# Redesigning a minibinder against ferredoxin–NADP reductase

The target was ferredoxin–NADP reductase from Oenococcus oeni, a member of a flavoenzyme family that transfers electrons between ferredoxin and NADP(H). The site was an exposed β-strand edge, flanked by a helix and several loops.

Target sequence: MDNEIFDIAIIGAGPAGLFAQFYAGLRELKTALIEATPRIGGQITALYPEKTILDVAGFLGISGRDLVNELKLQTDLVDSKTFLNSEVTNLKKIASHFEIEINHHASFLAKSVIIASGNGSFSPRKIDVPGSSEAEQSGMLTYLLPGLSEVADKDFAVVGGGNTAVDYAVELIDHDCHVSLIHRRDNFRAMESSVTKLKNSRRTNFLTPMKITGLSPKKEKLEIELQSVPDGAVKRVSVDRLIGGFGFTASSRTINQWEEFPEQFNQGFLTNEAQMTSIAGIFAIGDASIYPGKSDLIATAFGEAPTAINQAVNYFDPDRGGPQHSTSLNKKEVFKHDRIKSRYNS

Starting binder, 93 residues: MEVKIEVRIRKDGKTFEYWFFVDSPEELRLILEFLLWLLEFENPEEVEIRVRADDPELAREILERLREILRELGFRNVRIETRGNEITLRAER

In the starting model, the binder's second strand paired with the backbone of target Ser80, Thr82 and Leu84. Its first helix lay alongside, setting Phe34 against target Arg39, Ile40 and Leu84, and Phe41 against target Asn69, Lys72 and Leu73.

Each candidate was made from the incumbent, the best design so far, and judged against it. All structures and effects came from computed predictions, and none was measured.

## 1. F16N/E33H/F41W

The changes F16N/E33H/F41W were predicted to be severely damaging. Binder Asn16 hydrogen-bonded to target Asp76 and Ser80 where phenylalanine had packed against Asp76, and position 33 still lacked a lasting contact. Binder Trp41 reached target Ile40 and hydrogen-bonded to Asn69, but left Leu73.

Elsewhere, binder Tyr18 lost its hydrogen bond to target Lys72, and binder Leu30 and Phe34 lost some packing. The new polar contacts apparently did not repay these losses, although no single change could be blamed. The starting design was retained.

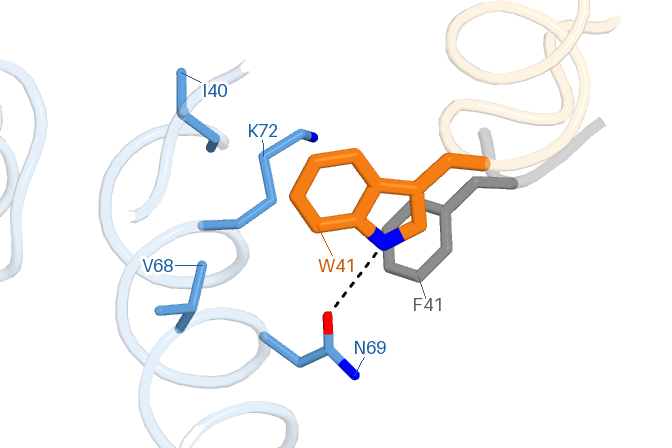
F41W near target Ile40, Val68, Asn69 and Lys72, with the old binder overlaid on the new pose, the old side chain gray, the new one orange and target residues blue. Here and below, any dashes link polar atoms that lie close in one sampled model; some don't hold up in repeat predictions, and the text doesn't count them.

## 2. F34Y/F41W

With F34Y/F41W, predicted affinity decreased sharply, and the candidate was discarded. Two packed phenylalanines of the binder helix became larger, more polar aromatics, and the binder could no longer be placed reliably. A hydroxyl at position 34 may have been hard to accommodate beside target Ile40 and Leu84, but no dependable contacts were available to test that idea.

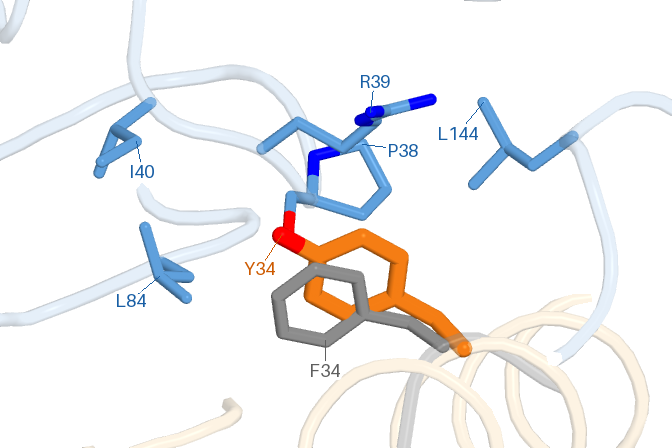
F34Y with target Pro38, Arg39, Ile40 and Leu84, the old binder overlaid on the new pose.

## 3. K14T/W19V/F20Y

The predicted effect of K14T/W19V/F20Y was strongly negative. All three changes lay in the binder's pairing strand, where Lys14 had rested against target Leu77 and Val78, Trp19 against target Phe83, and Phe20 against target Leu84. The new pose was too uncertain to interpret. Removal of the large ring at position 19 was a plausible cause, though it was not isolated. The starting design remained the incumbent.

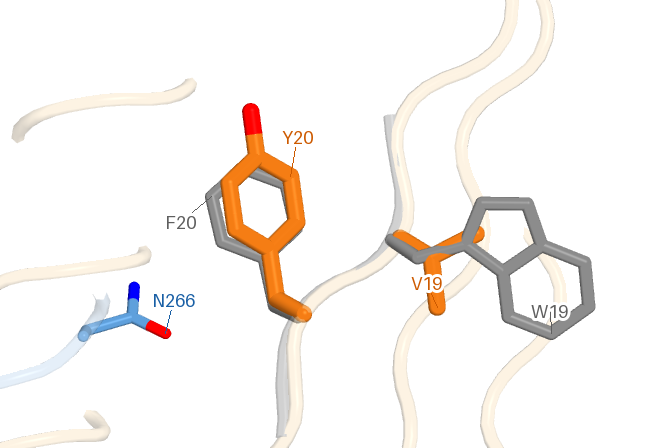
W19V/F20Y with target Asn266, the old binder overlaid on the new pose.

## 4. K11E/F16K/W37E/F41W

The candidate carrying K11E/F16K/W37E/F41W increased predicted affinity and became the incumbent. The pose shifted, and two salt bridges appeared. Binder Lys16 paired with target Asp76, whose charge phenylalanine could not complement, and hydrogen-bonded to Thr75 and the Lys72 backbone. Binder Glu37 paired with target Arg39, replacing a tryptophan that had only grazed the surface.

Binder Trp41 spread over target Ile40, Val68, Asn69 and Lys72 and hydrogen-bonded to Asn69, as an indole can and a phenyl ring cannot. Binder Glu11 merely brushed target Arg339. Since F41W had also appeared in two rejected candidates, its value probably depended on context, and the gain belonged to the combination.

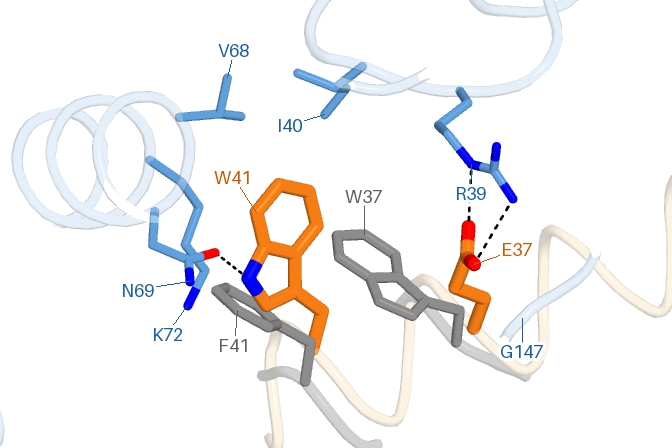
F41W and W37E among target Arg39, Ile40, Val68, Asn69 and Lys72, the old binder overlaid on the new pose.

## 5. D23N

D23N was predicted to be tolerated, with no real gain. In a binder loop, Asp23 had hydrogen-bonded to target His105, whereas the asparagine bonded to and lay against target Asn103. One polar contact seemed to substitute for another, and the change was not kept.

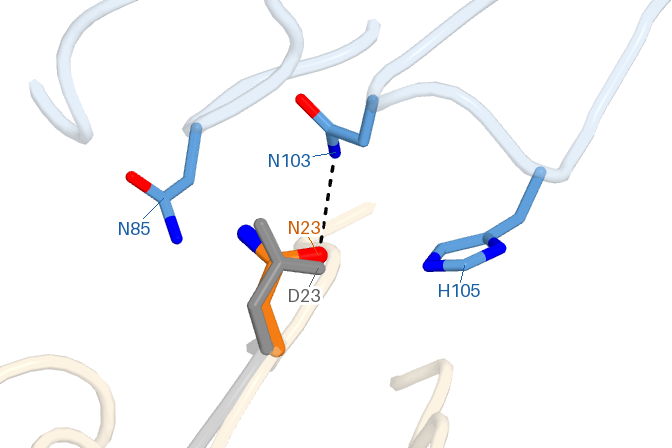
D23N beside target Asn85, Asn103 and His105.

## 6. E11K/K14T/E26K

After E11K/K14T/E26K, predicted affinity was essentially unchanged, so the incumbent stood. Binder Lys11 formed a salt bridge with target Asp76 but also approached the positive Lys72 and Arg339, which may have offset the attraction. Binder Thr14 preserved the packing against target Leu77 and Val78, adding Val334 and a hydrogen bond to the Asp76 backbone. Binder position 26 touched target Gln137 with either charge.

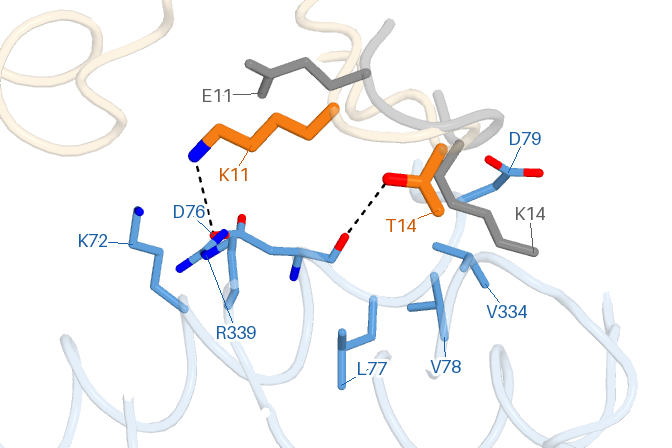
K14T and E11K with target Lys72, Asp76, Leu77, Val78, Val334 and Arg339.

## 7. T15K/W19Y/F20Y

T15K/W19Y/F20Y was predicted to be advantageous, and all three changes were carried forward. Strand pairing survived, with binder Lys15 making the same backbone bonds as threonine. Binder Tyr19 kept the contact with target Phe83 and also reached Met1 and Lys81, while binder Tyr20 still lay against target Leu84.

The broader packing at position 19 offered a possible explanation, though it was not tested alone. The contrast with candidate 3, which shared F20Y but carried Val19, suggested that an aromatic ring suited this position.

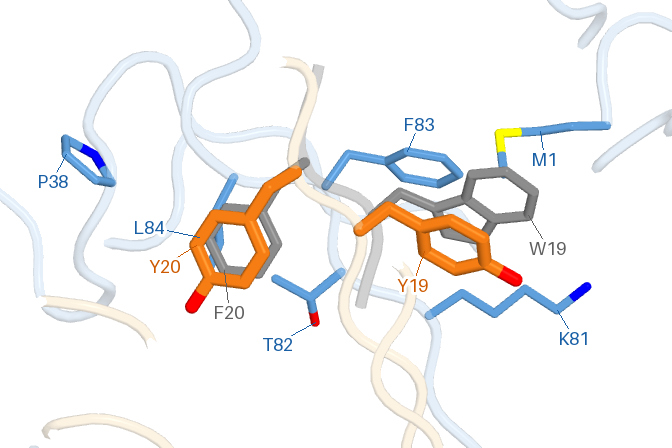
W19Y/F20Y with target Met1, Lys81, Phe83 and Leu84.

## 8. R29L

For R29L, the predicted effect was neutral. Arg29 in the binder's first helix had hydrogen-bonded to the backbone of target Ser138, while leucine found no steady partner. That bond therefore seemed to contribute little. The incumbent kept its arginine.

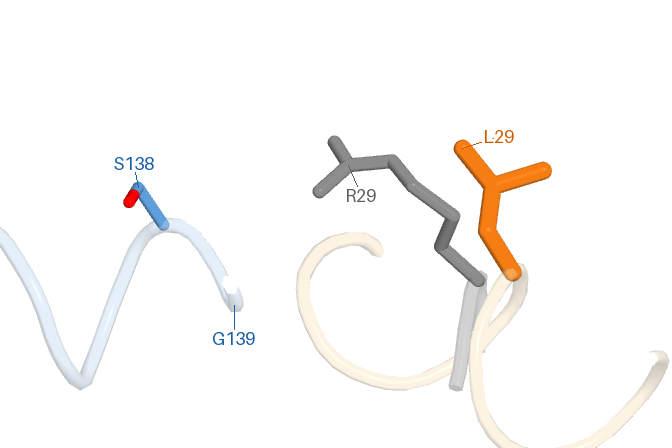
R29L with target Ser138 and Gly139.

## 9. K4V/D12N/F34M

The set K4V/D12N/F34M left predicted affinity about level and was not adopted. Binder Met34 retained the phenylalanine's contacts with target Pro38 and Arg39 but not those with Pro146 and Gly147. Binder Asn12 stayed against target His337, shedding both a hydrogen bond to the Asp338 backbone and a likely repulsion from its charge, effects that may have cancelled. Binder position 4 had no persistent contact before or after.

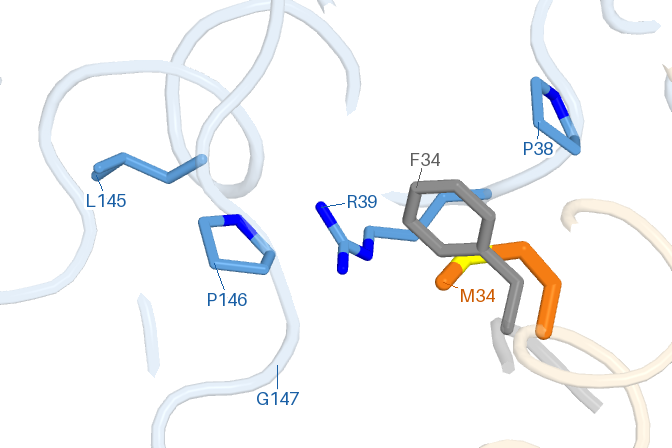
F34M with target Pro38, Arg39, Pro146 and Gly147.

## 10. D12N/Y20F

D12N/Y20F was predicted to be tolerated without improving on the incumbent. Binder Asn12 hydrogen-bonded to the backbone of target Glu333 instead of Asp338. Binder Phe20 covered target Leu84 just as tyrosine had, suggesting that the hydroxyl was not the main source of the gain in candidate 7.

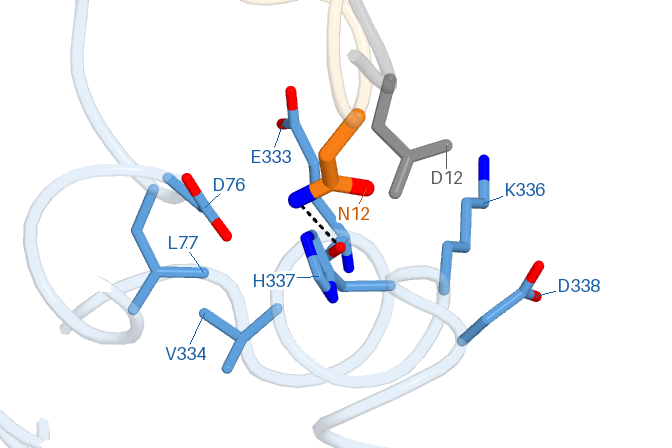
D12N near target Glu333, Lys336, His337 and Asp338.

## 11. D12N/Y20F/F34M

Combining D12N/Y20F/F34M had no appreciable predicted effect, and the incumbent remained. This time binder Asn12 hydrogen-bonded to target His337 and the Asp76 backbone; its shifting partners hinted at a loosely defined contact. Binder Phe20 stayed on target Leu84, and binder Met34 met target Pro38, Arg39 and Pro146, preserving most of the former packing.

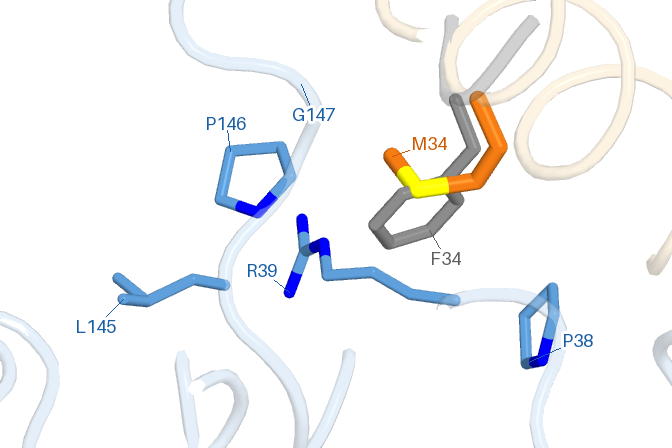
F34M beside target Pro38, Arg39, Leu145, Pro146 and Gly147.

## 12. D12N/F34M

With D12N/F34M, predicted affinity again held steady, and neither change was kept. Binder Asn12 exchanged the backbone of target Asp338 for that of Glu333, while binder Met34 retained all the ring's partners except target Gly147. This candidate differed from the preceding one only at position 20, so tyrosine and phenylalanine appeared interchangeable there.

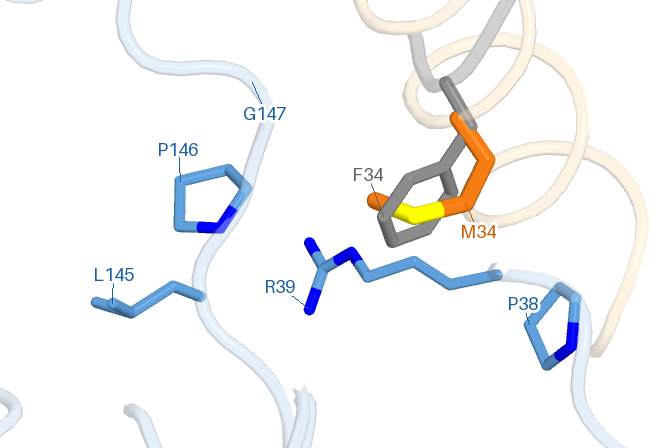
F34M with target Pro38, Arg39 and Leu145 through Gly147.

## 13. K4V/E11K/D12N/T82V

The predicted effect of K4V/E11K/D12N/T82V was slightly positive, making this candidate the incumbent. Binder Glu11 had formed a salt bridge with target Arg339 but sat near the negative Asp76; lysine gave up the bridge and packed against that aspartate. Binder Asn12 traded its bond to target Asp338 for one to the Glu333 backbone and touched Lys336 and His337.

Removing two negative charges near target aspartates may have helped, although each change had appeared in neutral candidates. Binder positions 4 and 82 made no stable contact with either residue, so contacts could not explain any contribution from them.

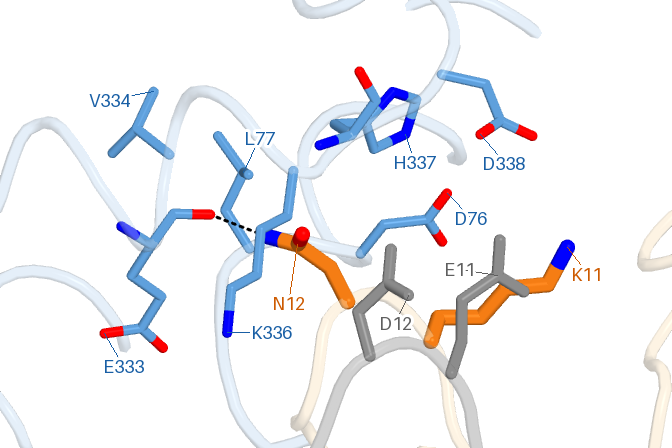
D12N and E11K with target Asp76, Glu333, Lys336, His337 and Asp338.

## 14. I31H

I31H decreased predicted affinity slightly and was rejected. Binder Ile31 had packed against target Pro38 and Asn85. Histidine added a hydrogen bond to Asn85 but left the proline, and binder Glu27 lost its own bond to target Asn85. The change seemingly sacrificed nonpolar packing merely to replace one hydrogen bond with another.

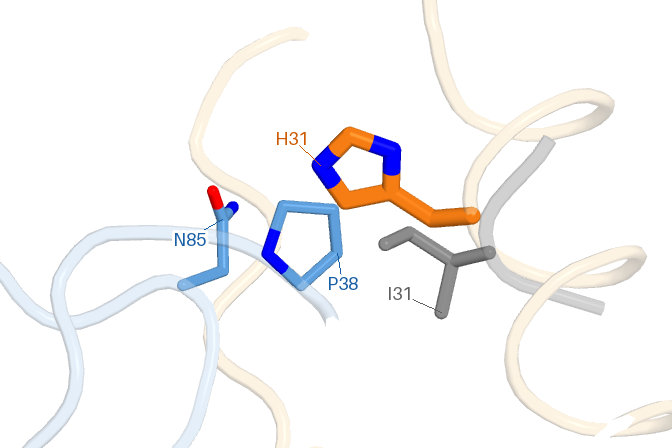
I31H with target Pro38 and Asn85.

## The final design and the target's preferences

Candidate 13 was the best design, with predicted affinity far above that of the start. It inherited from candidates 4 and 7, and because position 11 had reverted to lysine, its net changes were K4V/D12N/T15K/F16K/W19Y/F20Y/W37E/F41W/T82V.

Final sequence: MEVVIEVRIRKNGKKKEYYYFVDSPEELRLILEFLLELLEWENPEEVEIRVRADDPELAREILERLREILRELGFRNVRIEVRGNEITLRAER

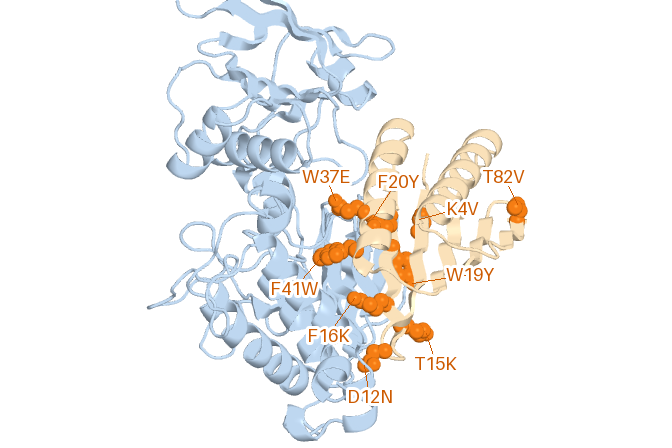
The final complex, with the target pale blue, the binder pale orange and side chains that differ from the start shown as orange spheres.

The predictions favored a binder strand paired to the target's exposed edge through the backbones of positions 15, 17, 19 and 21. Aromatic side chains covered this junction: binder Tyr19 and Phe21 on target Phe83, and either tyrosine or phenylalanine at binder position 20 on target Leu84. Along the binder helix, they favored nonpolar Ile31 and phenylalanine or methionine at 34, both against target Pro38.

Binder Lys16 opposite target Asp76, binder Glu37 opposite target Arg39, and binder Trp41 beside target Ile40 and Asn69 were favored as a group. Binder positions 12, 23 and 29 were more permissive. The predictions argued mildly against histidine at 31, and strongly against the combinations that put valine at 19, tyrosine at 34 or asparagine at 16. Extra hydrogen bonds were no assurance of a predicted gain when established packing was lost.